The binder covered a patch of loops and short strands, edged by a few helical residues, on a metallopeptidase domain-containing protein from unclassified Candidatus Bathyarchaeota. All structures and effects on binding described here were computed predictions, not laboratory measurements.

The target, possibly one domain of the full protein: MDRTRGFNDIFLLVKKAVYNSLGRRRVGLMLGLSDLPSNVAAYYTPGVIILNRKVLDKLRREVKDQRLFNSYLFHILLHEYLHSLGYDEGYAGELCYMVCRENLGDEHPATMMARYGISTVIPSLKNVEESLEEMTEPTLGKVELVKNFDSENVTYLA

The starting minibinder, of 87 residues: DKEEELKKELKKKAEELKEDFKDEDFKKVTFPLKVGKYIFAINFRKVGENSFQLELTFLDEDGNLSPSEGTFPAENVFDVLAELIDQ

This is the structural model for those sequences.
């Protein structure tokens, strides 16, 4: 299974959870991979969620449990999706915990990450923050778009 | 002709979203548009009962991501796109 299907499958669960808990949704988001500062899990810019390739690579090296890896992705994508809906960092964190709790339960690894922080569940990611919402200058490396994400129906001009 | 067709599609999309969601907090859609090797994220943002603003994010063929400066009214989107396409 390529990485594209894994990200989209988890993101669909994120969107379902947010709709179930908040009654809100949006469509057409793009997902990119890029090199961000090592202490940042992800970044949102209008229309595009960006995951930090450095953190994903570290996670893949150090976490062999696919359920734990998927829980990390659910948590981070949920956090950025809430930003995409217009919530600021503080409120997005509170909603992230609530959505995780209501849809996955208190003991799910994603819920534990949202409540107590990523490093409580994955200690090797100490000092990694979910998002850098006030990045106004690009500190991004080259962005690699992930195919077959939420935006698979791209409109073309000839 | 294609510019007028795209303008109609953007307006139609905005009206569909207004009708489909009927939620004061659901005011954002991304409409990805590929022109040649370049990709635009065209973001609709509702700013009034029948008013939308667009916000653009640009990704070039080398993978450089550049958000557009600020938000601009929907009626200006084609002027911006035309300038970018002509480059």
């Amino acid at each position: 299974m390529d990485r594209t299907r894994g990200f989209n499958d988890i993101f669909l669960l994120v969107k379902k959870a947010v709709y179930n808990s908040l009654g809100r949704r949006r469509v057409g988001l793009m997902l990119g991979l890029s090199d961000l500062p090592s202490n940042v899990a992800a970044y949102y810019t209008p229309g595009v969620i960006i995951l930090n390739r450095k953190v994903l690579d570290k996670l893949r090296r150090e976490v062999k449990d696919q359920r734990l890896f998927n829980s990390y992705l659910f948590h981070i994508l949920l956090h950025e999706y809430l930003h995409s809906l217009g919530y600021d960092e503080g409120y997005a964190g509170e909603l992230c915990y609530m959505v995780c709790r209501e849809n996955l339960g208190d003991e799910h690894p994603a819920t534990m990450m949202a409540r107590y922080g990523i490093s409580t569940v994955i200690p090797s990611l100490k000092n990694v923050e979910e998002s850098l919402e006030e990045m106004t200058e690009p500190t991004l490396g080259k962005v690699e778009l992930v195919k077959n994400f939420d935006s698979e129906n791209v409109t073309y001009l000839a | 002709d294609k510019e007028e067709e795209l303008k109609k599609e953007l307006k139609k999309k905005a009206e569909e979203l207004k009708e489909d969601f009927k939620d004061e907090d659901f005011k954002k859609v991304t409409f990805p548009l590929k022109v040649g090797k370049y990709i635009f994220a065209i973001n609709f943002r509702k700013v009034g009962e029948n008013s939308f603003q667009l916000e653009l994010t640009f990704l070039d063929e080398d993978g450089n991501l550049s958000p557009s400066e600020g938000t601009f009214p929907a009626e200006n989107v084609f002027d911006v796109l035309a300038e970018l396409i002509d480059q």

The binder's first strand made backbone hydrogen bonds with target Val27 at one end and Thr155 and Leu157 at the other. Its other strands covered target Met30, the Pro46–Gly47 loop, and the hydrophobic Leu140, Val143 and Leu145, while a binder loop lay against target Arg25 and Arg26. Each design was made from the best so far, the working design.

## Design 1: Lys34 and Asp62

After Lys34 to Ala and Asp62 to Tyr, the binder was predicted to hold the target about as tightly as the working design, and neither substitution was kept. In the first strand, alanine preserved lysine's backbone bonds to target Thr155 and Leu157 and its contact with Tyr156, suggesting that these did not require a long side chain. Loop position 62 only grazed target Lys142 either way.

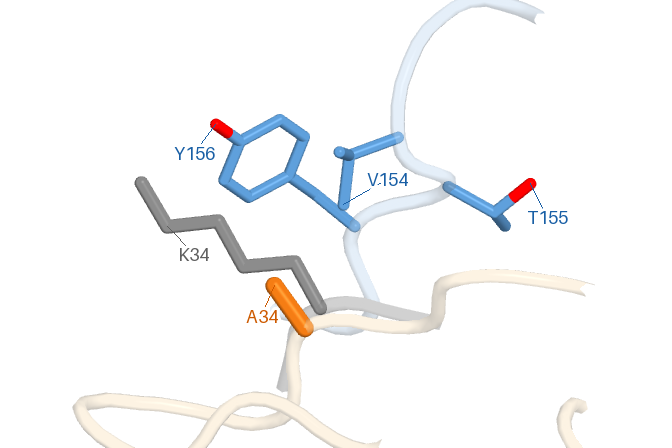
Binder Lys34 to Ala, with the old side chain gray, the new one orange, and target Val154, Thr155 and Tyr156 blue. Here and below, any dashes link polar atoms that lie close in one sampled model; only those that persist from model to model count as bonds in the text.

## Design 2: Phe21, Asp25 and Ile85

Predicted affinity after Phe21 to Leu, Asp25 to Gly and Ile85 to Val stood level with that of the working design, which was retained. Helical positions 21 and 85 had no lasting target contact before or after. In the loop, aspartate had brushed target Arg24, and glycine merely skimmed Gly23 through Arg25.

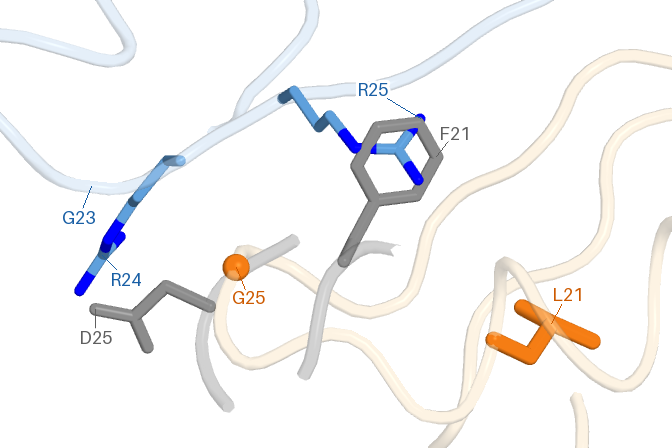
Binder Asp25 to Gly and Phe21 to Leu, overlaid on the new pose, with target Gly23, Arg24 and Arg25.

## Design 3: Thr30 and Leu65

For Thr30 to Leu with Leu65 to Trp, the computed outcome was strongly negative for binding. Binder Thr30 had hydrogen-bonded to target Arg26 and nestled against Gly28 and Gly47, while fourth-strand Leu65 had met target Leu140 and Val143. The variant could not be placed reliably, but either larger residue may have crowded its site.

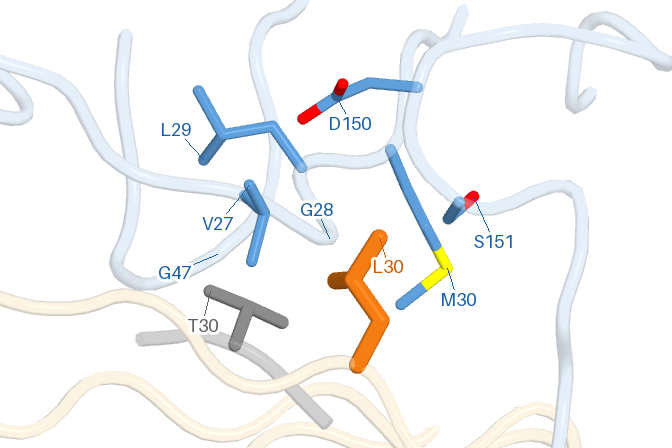
Binder Thr30 to Leu, overlaid on the earlier pose, with target Val27, Gly28 and Gly47.

## Design 4: Leu33 and Thr57

With Leu33 to Phe and Thr57 to Val built in, the binder was modelled as a much looser partner, of uncertain position. First-strand Leu33 had rested on target Thr155 and Leu157, and third-strand Thr57 had hydrogen-bonded to the backbone of target Pro46. Valine has threonine's shape without its hydroxyl, so losing that bond was a plausible cost, as was the added bulk at 33.

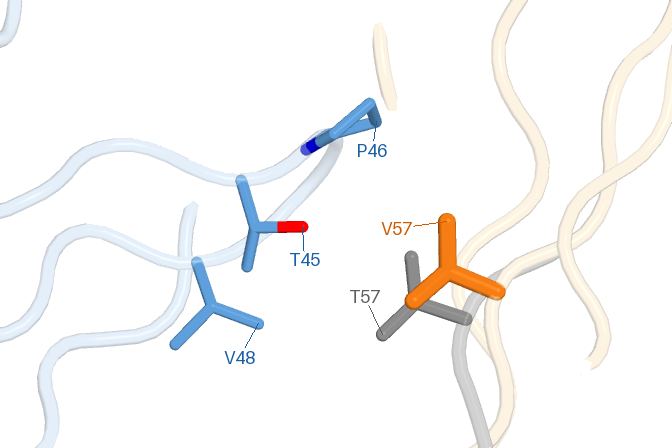
Binder Thr57 to Val beside target Thr45, Pro46 and Val48.

## Design 5: Phe31

The Phe31 to Thr variant had far lower predicted affinity than the working design. This first-strand phenylalanine had leaned on target Thr155, and no dependable complex emerged without it. A small polar residue probably could not replace the ring's packing, whether against the target or within the binder.

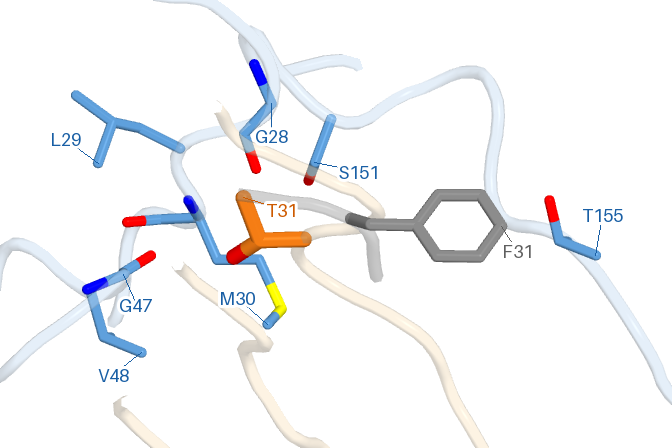
Binder Phe31 to Thr, overlaid on the earlier pose, with target Gly28, Met30 and Thr155.

## Design 6: Val35 and Ala41

After Val35 to Pro and Ala41 to Glu, the binder was predicted to hold on far more loosely, with no settled placement. Binder Val35 had touched target Leu157, and second-strand Ala41 had sat against target Gly47. Proline may have distorted the first strand's end, or glutamate may have forced a charge into a tight space.

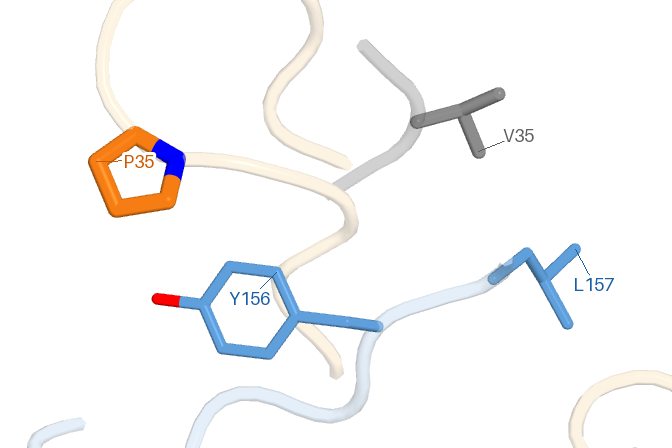
Binder Val35 to Pro, overlaid on the earlier pose, with target Tyr156 and Leu157.

## Design 7: Phe26 and Leu33

Computed affinity after Phe26 to Trp and Leu33 to Asn stood below that of the working design. The binder's loop Phe26 had lain along target Arg25 and Arg26, and its Leu33 against target Thr155 and Leu157. The new contacts were unresolved, leaving both the larger ring and the loss of a hydrophobic side chain as suspects.

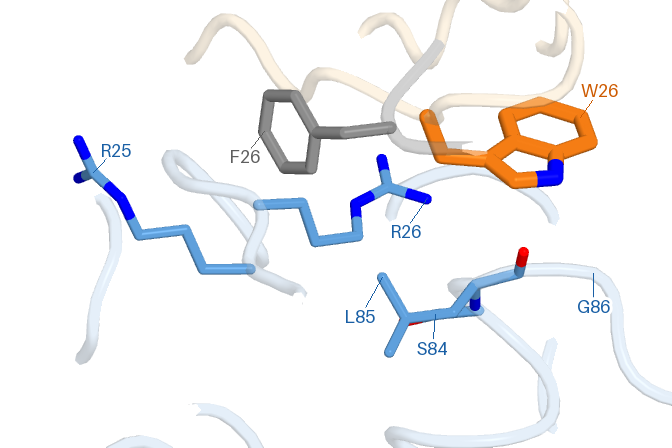
Binder Phe26 to Trp, overlaid on the earlier pose, with target Arg25, Arg26 and Leu85.

## Design 8: Thr30

For Thr30 to Gln alone, the computed effect on binding was sharply negative, and no trustworthy pose resulted. Glutamine can hydrogen-bond, so polarity alone seemed insufficient. Like leucine earlier, it is longer than threonine, and the close approach to target Gly28 and Gly47 probably left little room.

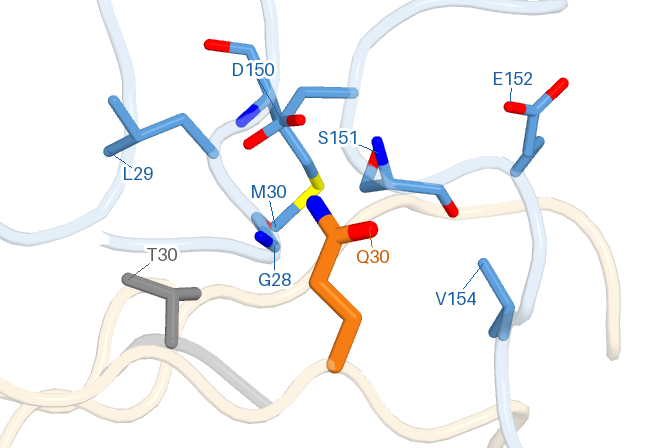
Binder Thr30 to Gln, overlaid on the earlier pose, with target Gly28, Met30 and Ser151.

## Design 9: Phe40

Introducing Phe40 to Asn made the binder a much looser partner in the prediction, with no well-defined complex. This second-strand residue had only glanced off target Met30, so interface contacts did not explain the loss. The ring may instead have supported the binder's own fold.

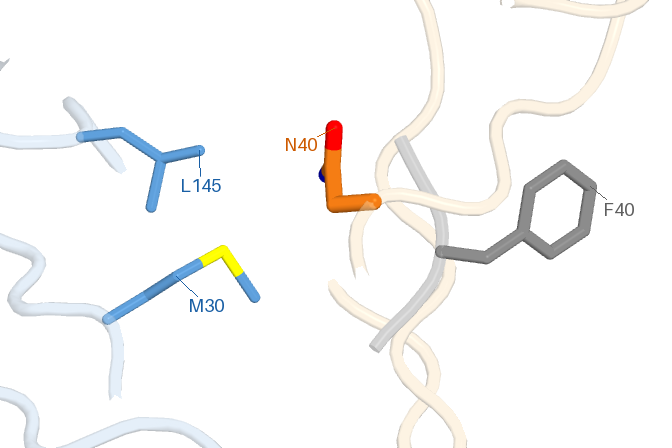
Binder Phe40 to Asn, with target Met30 and Leu145.

## Design 10: Asp25, Val29 and Glu55

The variant carrying Asp25 to Pro, Val29 to Leu and Glu55 to Gln had lower predicted affinity than the working design. The original residues had respectively brushed target Arg24, packed against Val27 and, from the third strand, met Pro46. Without a reliable new pose, a stiffened loop could not be distinguished from altered strand packing as the cause.

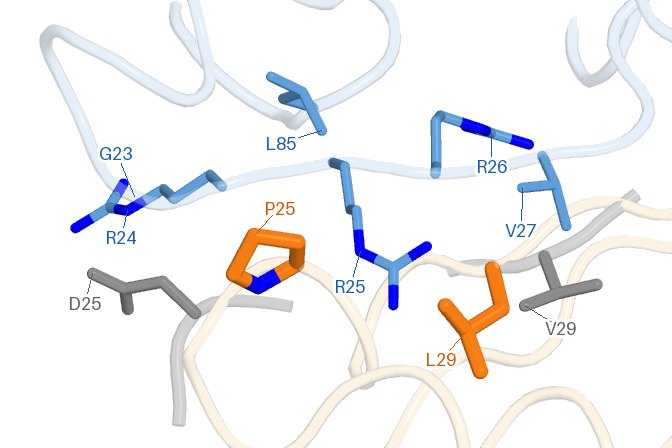
Binder Asp25 to Pro and Val29 to Leu, overlaid on the earlier pose, with target Arg24 through Val27.

## Design 11: Ile39 and Pro67

After Ile39 to Lys and Pro67 to Leu, the binder's predicted grip was far weaker and its position unclear. Second-strand Ile39 had covered target Met30 and Leu145, whereas loop Pro67 had scarcely reached target Thr45. A charge on that hydrophobic patch seemed the likelier cause, though it was not tried alone.

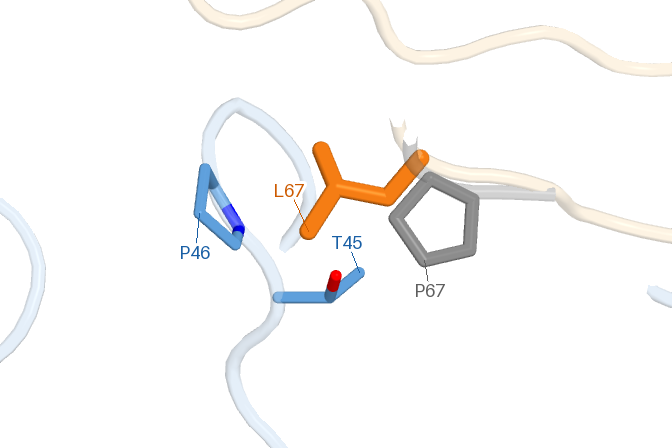
Binder Pro67 to Leu, with target Thr45 and Pro46.

## Design 12: Lys34

Modelled affinity after Lys34 to Asp stood below that of the working design, still the starting sequence. Whether the backbone bonds to target Thr155 and Leu157 survived could not be determined. Since alanine had been tolerated, aspartate's charge or poor strand propensity seemed more relevant in this background than the loss of lysine.

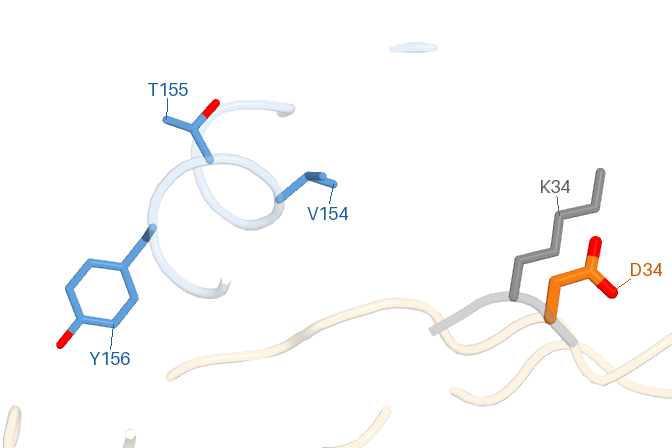
Binder Lys34 to Asp beside target Val154, Thr155 and Tyr156.

## Design 13: Phe26

For Phe26 to Leu, the computed outcome was strongly positive for binding, and this became the working design. Leucine kept the contacts with target Arg25 and Arg26 and added Val27. Binder Lys27 gained a backbone bond to target Arg25 and contact with Arg24, while binder Glu9 reached target Thr155. A smaller, still hydrophobic side chain apparently let the loop settle closer.

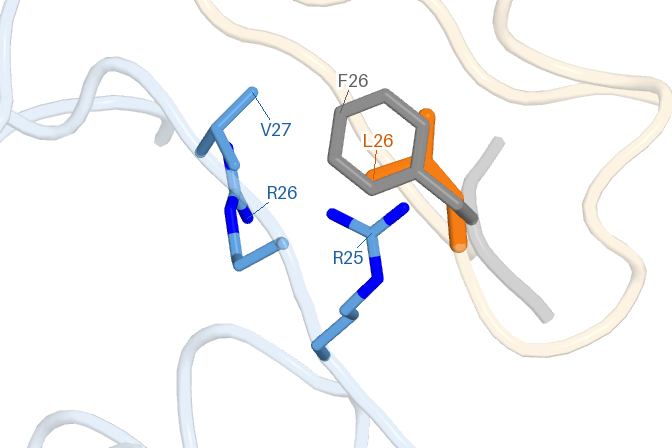
Binder Phe26 to Leu, overlaid on the new pose, with target Arg25, Arg26 and Val27.

## Design 14: Leu26 and Leu33

With Leu26 to Ala and Leu33 to Val, the binder was expected to be a far looser partner than the new working design. Alanine gave up target Arg25 through Val27 and only grazed Arg24, and binder Asp25 lost a backbone bond to target Arg25. Valine kept target Leu157 but lost Thr155. Either truncation could have left a packing gap, and a new backbone bond from binder Gly36 to target Ala158 did not compensate.

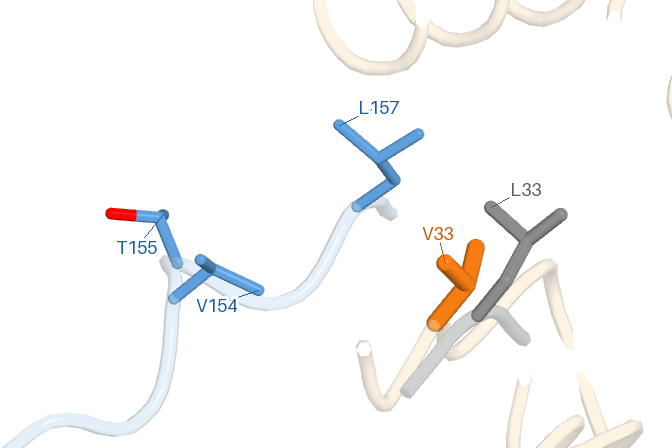
Binder Leu33 to Val, with target Val154, Thr155 and Leu157.

## Design 15: Glu9 and Ala41

The variant with Glu9 to Asn and Ala41 to Tyr had far lower computed affinity and no credible pose. First-helix Glu9 had touched target Thr155, and binder Ala41 had lightly met target Met30 and Pro46 through Val48. Tyrosine, like glutamate before it, may have been too large there, although neither was tried alone.

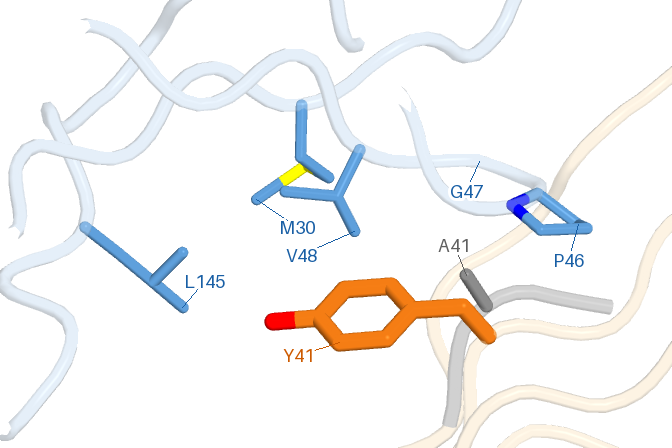
Binder Ala41 to Tyr, with target Met30, Pro46, Gly47 and Val48.

## Design 16: Asp20, Asn50 and Leu54

After Asp20 to Lys, Asn50 to Thr and Leu54 to Ala, the binder was predicted to hold on more tightly, and all three were carried forward. First-helix Asp20 had lacked a stable partner, whereas lysine formed a salt bridge with target Glu152. Loop position 50 and third-strand position 54 stayed without steady target contact, and binder Asp25 and Lys27 lost some of theirs. The charge pairing may have helped, but its share was not isolated.

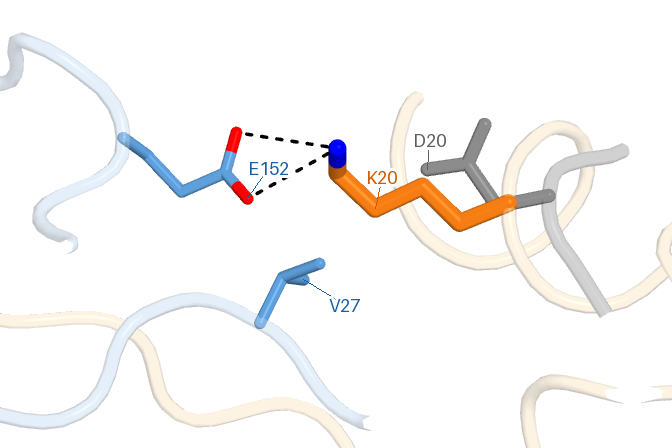
Binder Asp20 to Lys, with target Val27 and Glu152.

## Design 17: Pro32, Lys34 and Asn76

Predicted affinity after Pro32 to Ser, Lys34 to Asp and Asn76 to Thr stood level with that of the working design, and none was kept. First-strand positions 32 and 34 still touched target Met30 and Tyr156 respectively, and second-helix position 76 remained off the interface. Aspartate's earlier cost at 34 thus seemed to depend on the surrounding sequence, in a way the contacts did not explain.

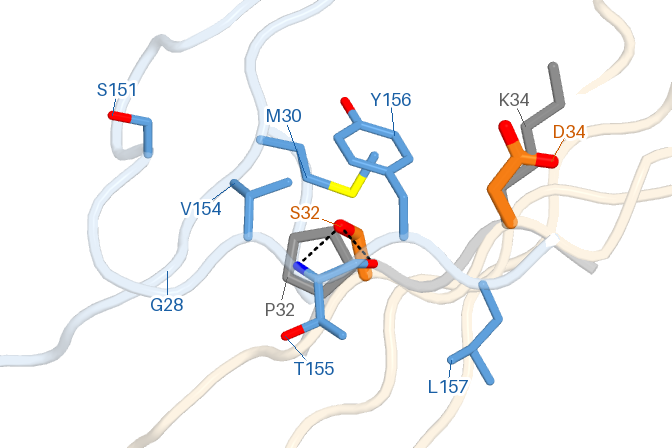
Binder Pro32 to Ser and Lys34 to Asp, with target Met30, Thr155 and Tyr156.

## Design 18: Glu9 and Ser68

For Glu9 to Leu with Ser68 to Pro, the computed outcome was positive for binding, and both were kept. Binder Glu9 by then had no persistent contact, whereas leucine packed against target Thr155, whose methyl group suits a nonpolar neighbour. Proline touched target Pro46 as serine had, perhaps steadying its own loop. Binder Asp25 also regained its backbone bond to target Arg25. Either substitution could have supplied the gain.

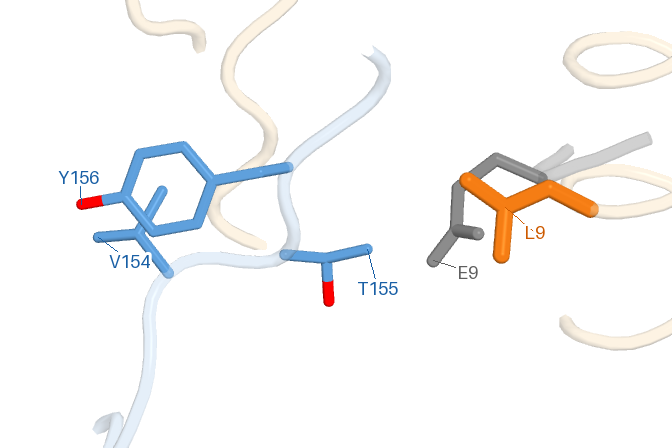
Binder Glu9 to Leu, with target Val154, Thr155 and Tyr156.

## What the target asked of a binder

Design 18 was the best overall, with far stronger predicted binding than the start. It carried Glu9 to Leu, Asp20 to Lys, Phe26 to Leu, Asn50 to Thr, Leu54 to Ala and Ser68 to Pro.

Its sequence: DKEEELKKLLKKKAEELKEKFKDEDLKKVTFPLKVGKYIFAINFRKVGETSFQAELTFLDEDGNLSPPEGTFPAENVFDVLAELIDQ

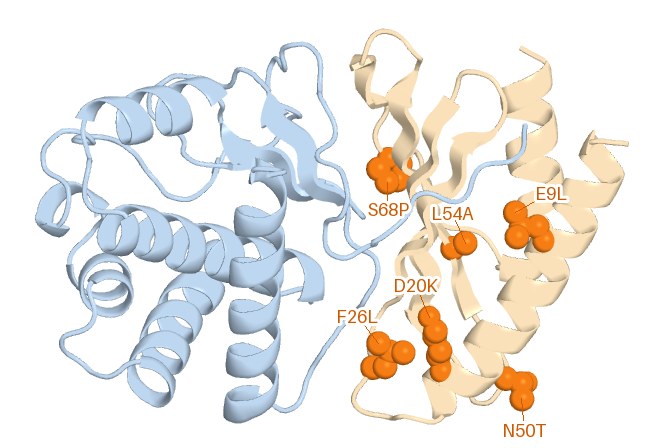
The final complex, with the target pale blue, the binder pale orange and the substituted side chains as orange spheres.

The predictions favored a binder whose residues 25 to 34 made backbone bonds with target Arg25, Val27, Thr155 and Leu157. Single substitutions gave the clearest preferences: a medium aliphatic leucine at binder position 26, a compact, hydrogen-bonding threonine at 30, and phenylalanine over small polar residues at 31 and 40.

Less directly, they favored hydrophobic binder residues at 9, 33 and 35 against target Thr155 and Leu157, and at 39, 59 and 65 over target Met30, Leu140, Val143 and Leu145. Around target Pro46 and Gly47, the best model had a small Ala41, hydrogen bonds from Asn43 and Thr57, and packing from Pro68. Binder Lys20 was a less certain asset, since its salt bridge was absent from the final interface.

The predictions argued against lengthening position 30 and, on the evidence of combined substitutions, against bulk at 41, charge at 39, proline at 35, very large or very small residues at 26, and replacing the leucine at 33.